Student: What chemical problem does this site on the ribonuclease VapC pose?

Tutor: Exposed leucines and aromatic rings lie beside charged and amide side chains, so a binder must cover greasy surface without stranding polar groups. The structures and binding changes we discuss are all computed predictions, not measurements.

Student: The target sequence is MKALLDVNVLIALLDLNHVHHAKAMKWFQNNLNLGWATCPITENGCIRILSQPKYSNQLSISDAVQRLRTLVASPFYEFVPDGVSLHDSAAVNVSLLSGHRQLTDVYLLALAVNHNMRLATFDGGIPLAPVVGASQSNLVVI

The starting design, a 77-residue minibinder, is GKKKKSKEKKEEKIKRLKRMFRSMVRQIAENYAEAMRRAKKAGASEEDFRRVHEAYEFLLTLFEKQFKQELRKILKQ

Computed backbone of the complex, before any changes:
Amino acid sequence: MKALLDVNVLIALLDLNHVHHAKAMKWFQNNLNLGWATCPITENGCIRILSQPKYSNQLSISDAVQRLRTLVASPFYEFVPDGVSLHDSAAVNVSLLSGHRQLTDVYLLALAVNHNMRLATFDGGIPLAPVVGASQSNLVVI
Amino acid sequence: GKKKKSKEKKEEKIKRLKRMFRSMVRQIAENYAEAMRRAKKAGASEEDFRRVHEAYEFLLTLFEKQFKQELRKILKQ
């Protein structure tokens, strides 16, 4: 099952000084043949964080985009447009959210479910219940 | 802790970065060799071998881009 990479996994893959770079690269190498994906939210979030003055290994926006261009230049890569919404009860049951901090994770999991993908993340605490049709097969914790 | 990190000379930063690069290239090459052995054992087609080669060439390109950008940052310091 192809993996939609969350923001922090993208950051770790694209910054060789990241504390989780080796862990992310090992997982990525072992999962190459299954393919990987990004979406506008994860790409924009990744570039914004890597380019912030407070980021420990700050990149220019141009350099961050160039690294992203390299990541997506593969036949195993898929771009996933934003095709789900938190307002759509067919995708997300908002009554099962426990707080605002879950919103992006739940959105990305719903997007992965909609595309028959796994959300690849460092976070083992992402709830499945709010996401209609989600199962353990839609989540990989690195 | 709270003490400032030891400052590295530009030359030592470059040496460390080059060691990281060589180590990652070696790891990728070893993983490539293992992937090729597994593909042979599974009776892989020529197209499957080509896909394995392209995947690992992609990994080298991805890491090389990062290495070149990091080196340029050190040289600008």
């Amino acid at each position: 099952m192809k993996a939609l990479l969350d923001v922090n996994v993208l950051i770790a893959l694209l910054d060789l000084n990241h504390v989780h770079h080796a862990k992310a690269m090992k997982w990525f190498q072992n999962n190459l043949n299954l393919g990987w994906a990004t979406c506008p939210i994860t790409e924009n979030g990744c570039i914004r964080i890597l380019s912030q003055p407070k980021y420990s290994n700050q990149l220019s926006i141009s350099d961050a985009v160039q690294r992203l261009r390299t990541l997506v230049a593969s036949p195993f890569y898929e771009f996933v447009p934003d095709g789900v919404s938190l307002h759509d009860s067919a995708a997300v049951n908002v009554s099962l959210l426990s707080g605002h901090r879950q919103l992006t994770d739940v959105y990305l999991l719903a997007l992965a479910v909609n595309h028959n993908m796994r959300l690849a993340t460092f976070d083992g605490g992402i709830p499945l219940a709010p996401v209609v049709g989600a199962s353990q097969s839609n989540l990989v914790v690195i | 802790g709270k003490k400032k990190k030891s400052k590295e000379k530009k030359e030592e930063k470059i040496k460390r970065l080059k060691r990281m690069f060589r180590s990652m290239v070696r790891q990728i090459a070893e993983n490539y060799a293992e992937a090729m052995r597994r593909a042979k054992k599974a009776g892989a087609s020529e197209e499957d071998f080509r896909r394995v080669h392209e995947a690992y060439e992609f990994l080298l390109t991805l890491f090389e881009k990062q290495f070149k950008q990091e080196l340029r940052k050190i040289l600008k310091q």

What does the binder mutation E70H do?

Tutor: E70, in helix 2, forms a salt bridge with target R67 and hydrogen bonds with N17 and N57, though it lies near the like-charged D15. The design is predicted to bind far more weakly, with no reliable pose. Histidine probably cannot replace the carboxylate in that network.

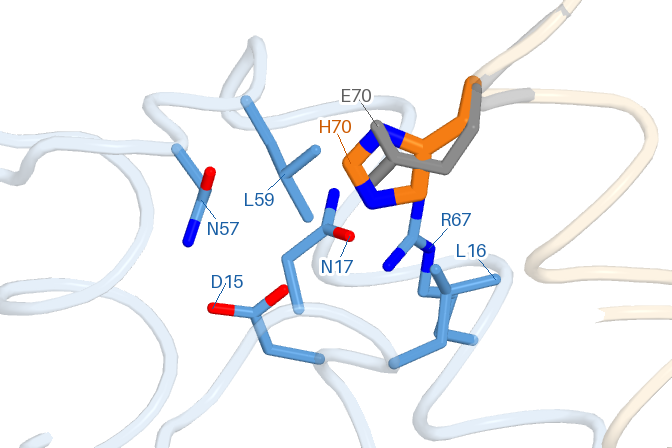
E70H near target D15, N17, N57 and R67, with the old side chain gray, the new one orange and target residues blue. Throughout, dashed lines are the polar contacts of just the one model drawn; a bond that most other predictions lack is treated as absent in the text.

Student: And Q69E?

Tutor: Q69, next door, hydrogen-bonds to the target's Q66, R67 and D63 backbone. Predicted affinity falls sharply, and placement becomes uncertain. Glutamate keeps the shape but loses the amide donor and may repel D63.

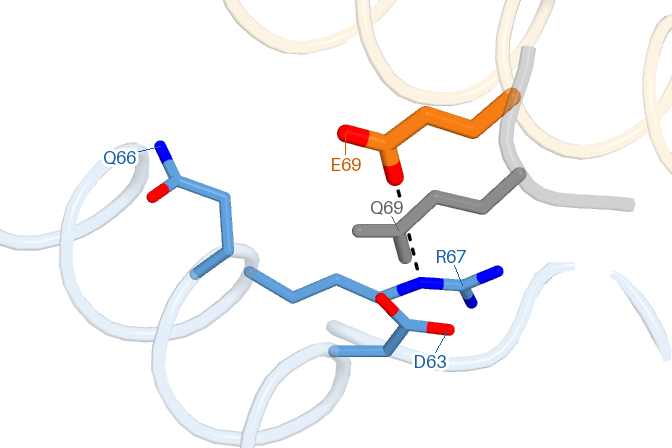
Q69E beside target D63, Q66 and R67.

Student: What about Q66S?

Tutor: The binder's Q66, in helix 2, hydrogen-bonds to the backbone of target L13 and L16 and rests against L14, L16 and R67. This design ranks lower. Serine retains contact with L16 and R67 but loses L14 and both original hydrogen bonds, so it may be too small.

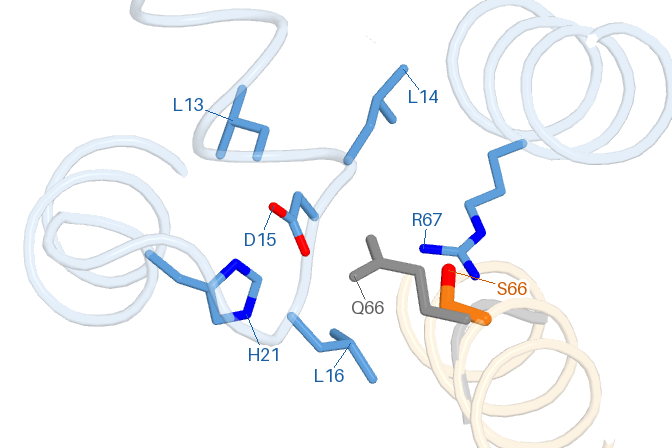
Q66S among target L13, L14, L16 and R67.

Student: Q69R/E70D?

Tutor: These replace both polar neighbors of target R67. The predicted loss is large, and no dependable pose emerges. Either the longer, positive arginine or the shorter acid could be responsible.

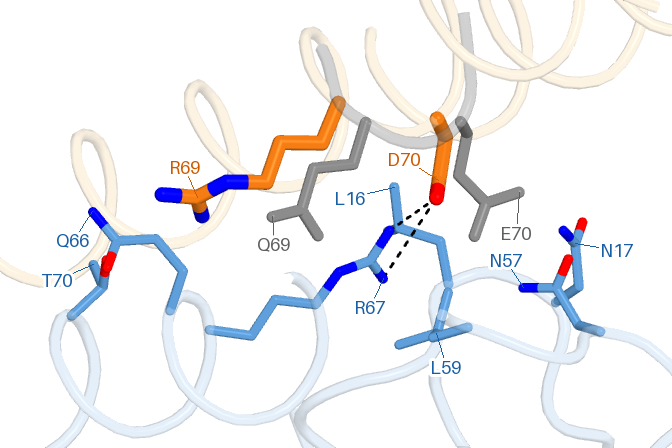
Q69R/E70D near target N17, N57, Q66 and R67.

Student: How does L17K fare?

Tutor: L17, in helix 1, only grazes target L16. Predicted binding is much weaker. Lysine gains a hydrogen bond to target N17, so the contacts do not explain the drop.

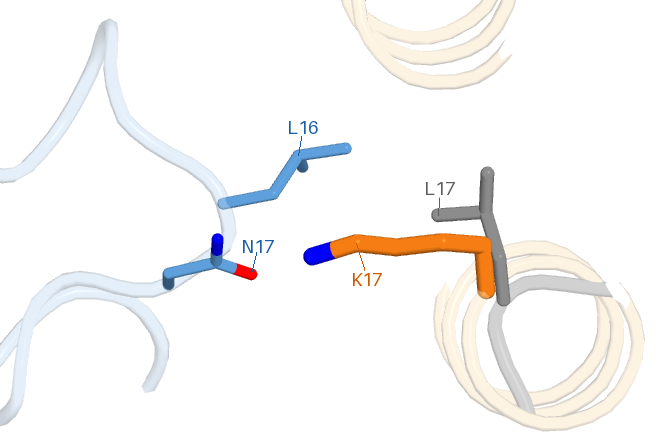
L17K beside target L16 and N17.

Student: Q69N/R72L?

Tutor: Both helix 2 residues engage target D63, Q69 through a hydrogen bond to its backbone and R72 through a salt bridge. The design ranks far lower and has no trustworthy pose. Shortening the amide and removing the charge may each cost a link.

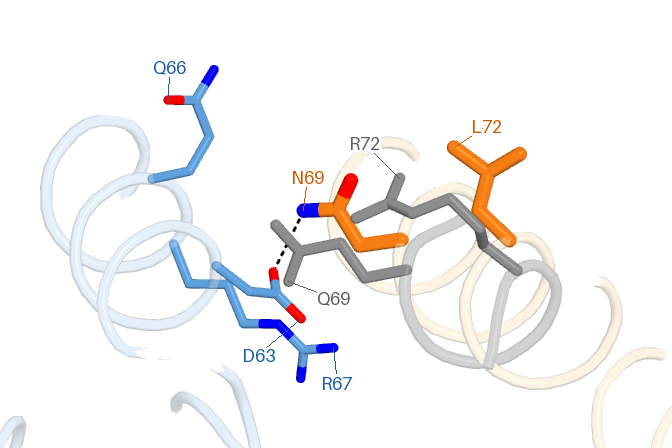
Q69N/R72L near target D63, Q66 and R67.

Student: And I28L/Q66L?

Tutor: I28, in helix 1, brushes target Q29, while binder Q66 bonds to the backbone around target L14. Predicted affinity increases, making this the incumbent. L28 still brushes Q29, and L66 gives up the hydrogen bonds but lies against target L14, L16 and R67. Leucine plausibly supplies nonpolar bulk that serine lacked, although neither mutation is tested alone.

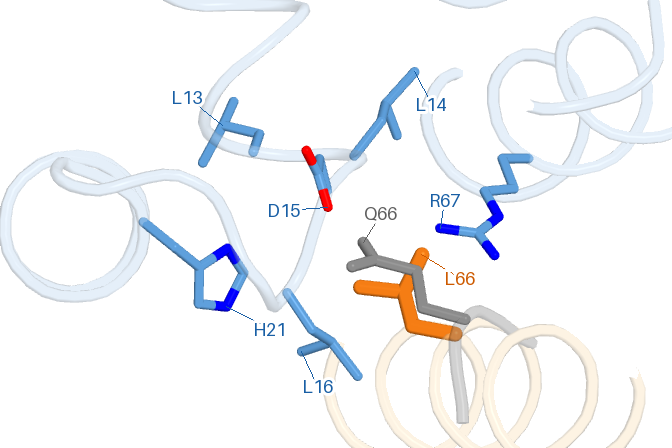
Q66L among target L13, L14, L16 and R67.

Student: What does Y32H do on that background?

Tutor: Y32, in helix 1, has no consistent target contact. The design is predicted to bind more tightly and becomes the incumbent, carrying I28L/Y32H/Q66L. Histidine only skims target Q29, but binder L17 now leans on target L16, and binder M24 moves from L16 to A22 and M25. The benefit may be indirect, through how helix 1 settles.

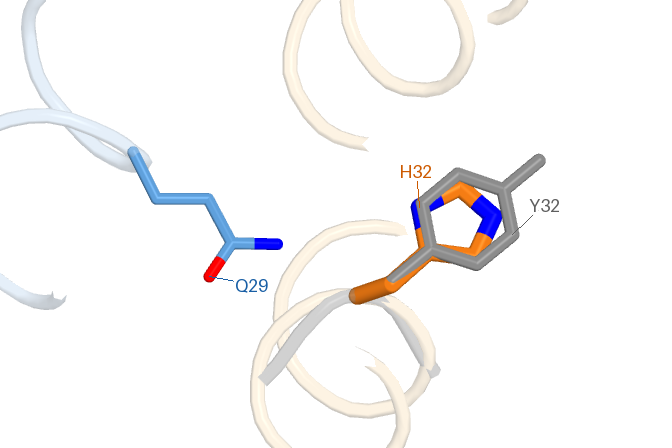
Y32H near target Q29, with the old binder laid onto the new pose.

Student: What about E70D by itself?

Tutor: In the incumbent, E70 pairs with target R67, bonds to N57 and touches L16. There is a large predicted loss. Aspartate holds no stable contact, and several helix 1 contacts disappear too. The charge is unchanged, so reach seems to matter.

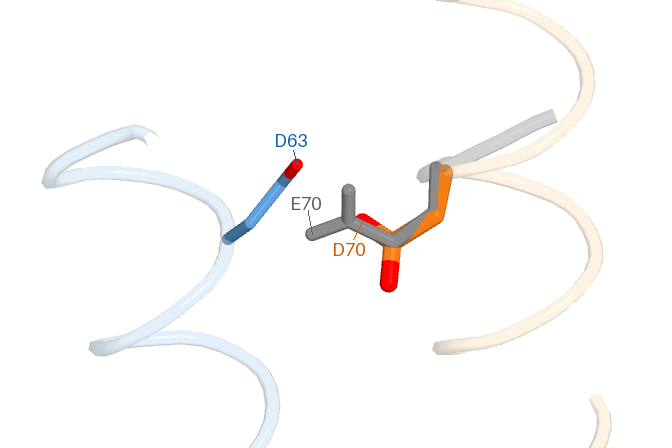
E70D with target D63, the old binder laid onto the new pose.

Student: K65H/E70D?

Tutor: K65, in helix 2, rests on target T70, and E70 bridges to R67. Predicted binding is far weaker, without a credible pose. E70D alone is costly enough that this says little about histidine.

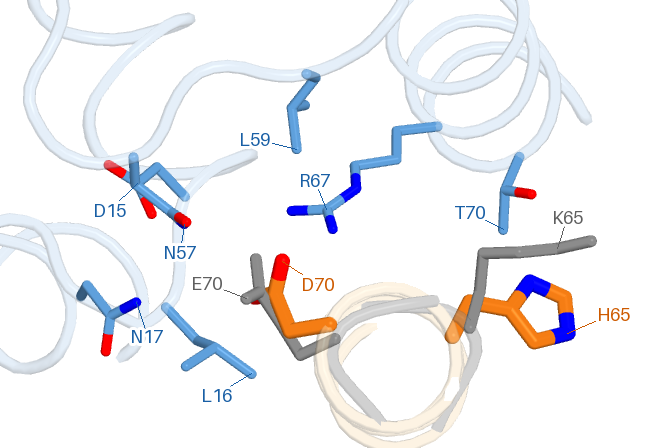
K65H/E70D near target N57, R67 and T70, with the variant laid onto the earlier design's pose.

Student: Q27L?

Tutor: Q27, in helix 1, touches target A22 and hydrogen-bonds to its backbone. Predicted affinity is essentially unchanged, so the incumbent stays. Leucine makes only glancing contact with A22 and K26, suggesting that the hydrogen bond is dispensable.

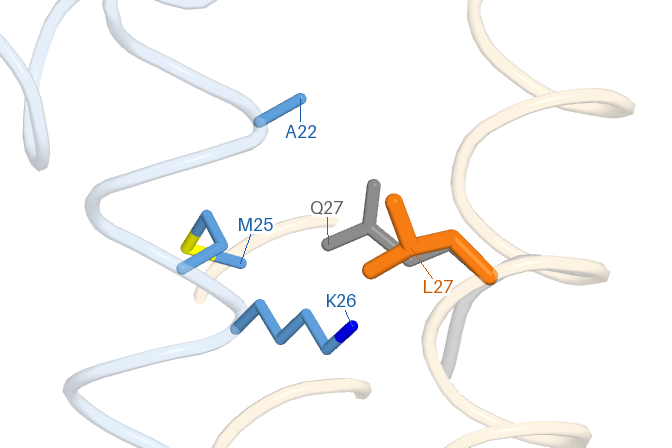
Q27L beside target A22, M25 and K26.

Student: And Q27W?

Tutor: It replaces the same glutamine at target A22. This one ranks far lower. Tryptophan lies against target K26, while binder N31 loses K26, and binder R16 and R38 lose hydrogen bonds to target N17 and N30. Since leucine is tolerated, the bulky ring probably disturbs the seating of helix 1.

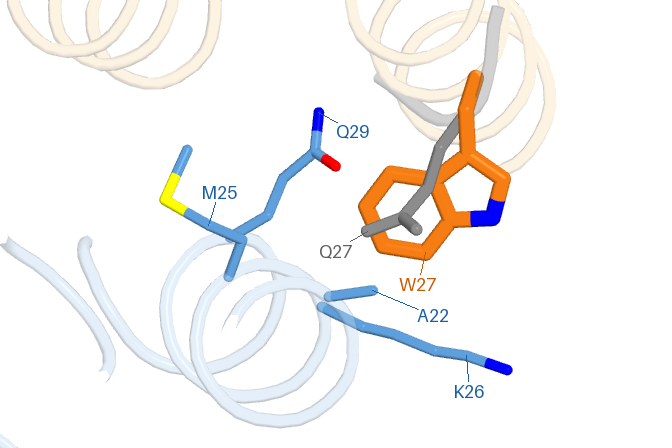
Q27W beside target A22, K26 and Q29.

Student: R51K/E70D?

Tutor: R51, in helix 2, lies against target N33 and F76, and E70 again starts paired with R67. Predicted affinity drops steeply, leaving the pose unresolved. The short aspartate could account for that, so lysine cannot be judged.

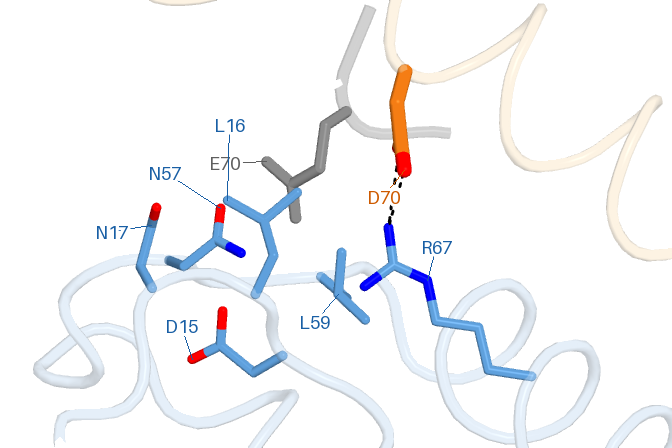
E70D near target D15, N57 and R67.

Student: What happens with F58L/Q69D?

Tutor: F58, in helix 2, covers target L32, W36, L71 and S74, and Q69 bonds to target D63, Q66 and R67. The design is predicted to bind much more weakly. Leucine keeps only L32 and W36, while aspartate trades the hydrogen bonds for a salt bridge to R67. Reduced coverage and the missing amide could both contribute.

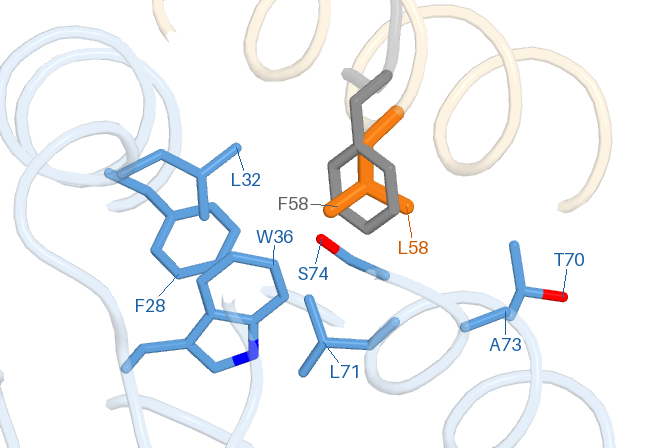
F58L among target L32, W36, L71 and S74.

Student: L17Y/R51Q?

Tutor: Binder L17 touches target L16, and R51 spans target N33 and F76. Predicted binding is weaker. Tyrosine keeps L16 and bonds to target N17, but binder R16 loses its own bond there, and glutamine keeps only F76. Either mutation may be the cause.

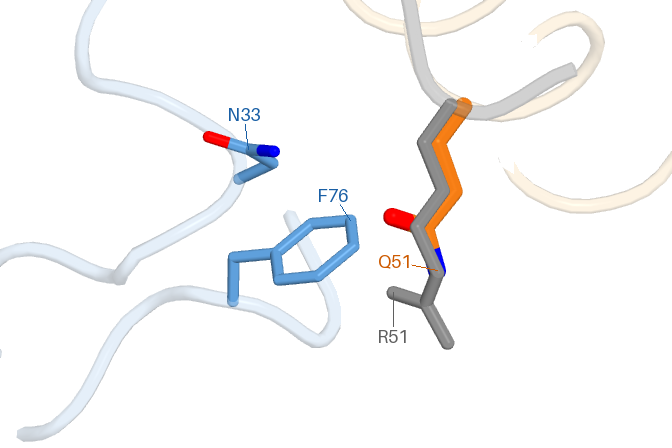
R51Q beside target N33 and F76.

Student: And K65H alone?

Tutor: The lysine's partner is target T70. The design ranks about level with the incumbent, which stays. Histidine hydrogen-bonds to T70 and touches target Q66, apparently an even trade. That points to E70D as the cause of their joint loss.

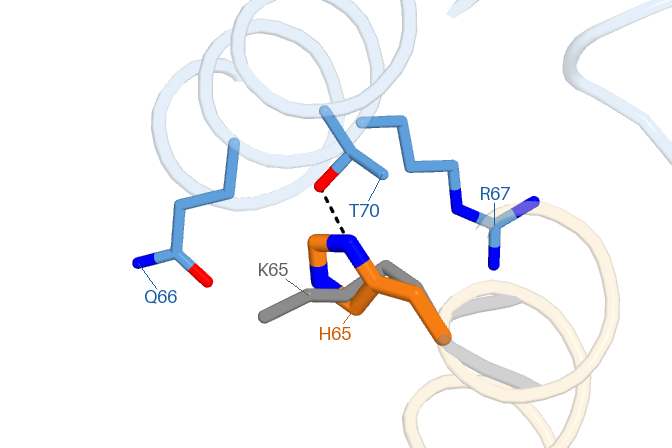
K65H near target Q66, R67 and T70.

Student: F63T?

Tutor: F63, in helix 2, contacts target L16, H21 and M25. Predicted binding hardly changes, and the mutation is not kept. Threonine just reaches L16 and M25, while binder M24 picks up H21, perhaps compensating for the ring.

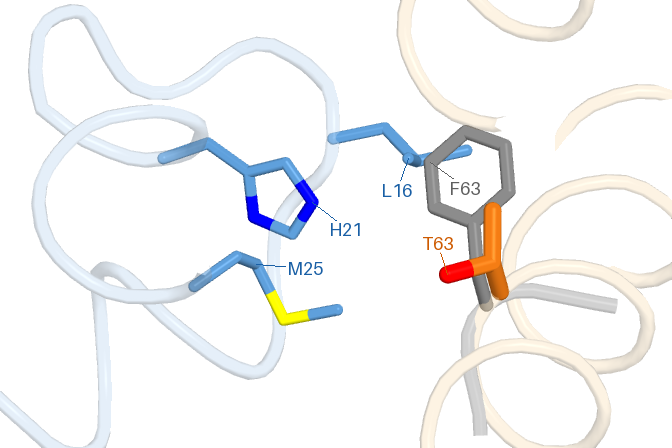
F63T near target L16, H21 and M25.

Student: Which design comes out best overall?

Tutor: I28L/Y32H/Q66L, which ranks far above the start and has a confidently predicted interface. Its sequence is GKKKKSKEKKEEKIKRLKRMFRSMVRQLAENHAEAMRRAKKAGASEEDFRRVHEAYEFLLTLFEKLFKQELRKILKQ

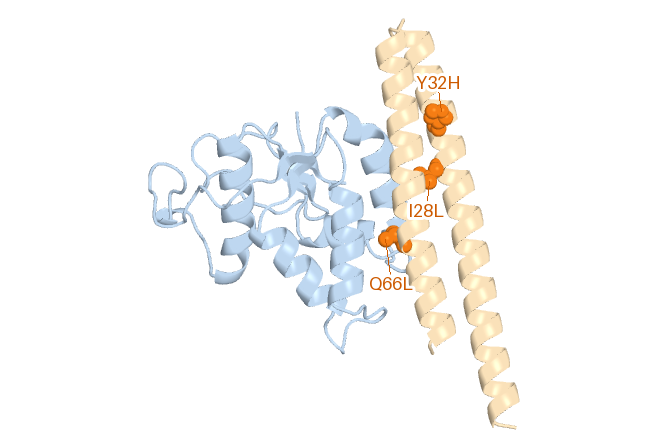
The final complex, with the target pale blue, the binder pale orange and side chains that differ from the start as orange spheres.

Student: So what does this target want from a binder?

Tutor: The predictions favor a helix 2 with precise polar groups: glutamate at 70, long enough to reach target R67 and N57, and glutamine at 69, bonding to target D63, Q66 and R67. Beside them, leucine at 66 suits target L14 and L16, though its gain is shared with I28L. Binder F58, L59 and L62 cover the nonpolar stretch around target F28, L32 and L71, a role inferred mainly from contacts. In helix 1, histidine is preferred to tyrosine at 32.

Binder positions 63 and 65 tolerate the substitutions tried, and 27 accepts leucine. The predictions argue against aspartate or histidine at 70, an acid at 69, serine at 66, tryptophan at 27 and lysine at 17, even where a replacement keeps the charge or adds a hydrogen bond.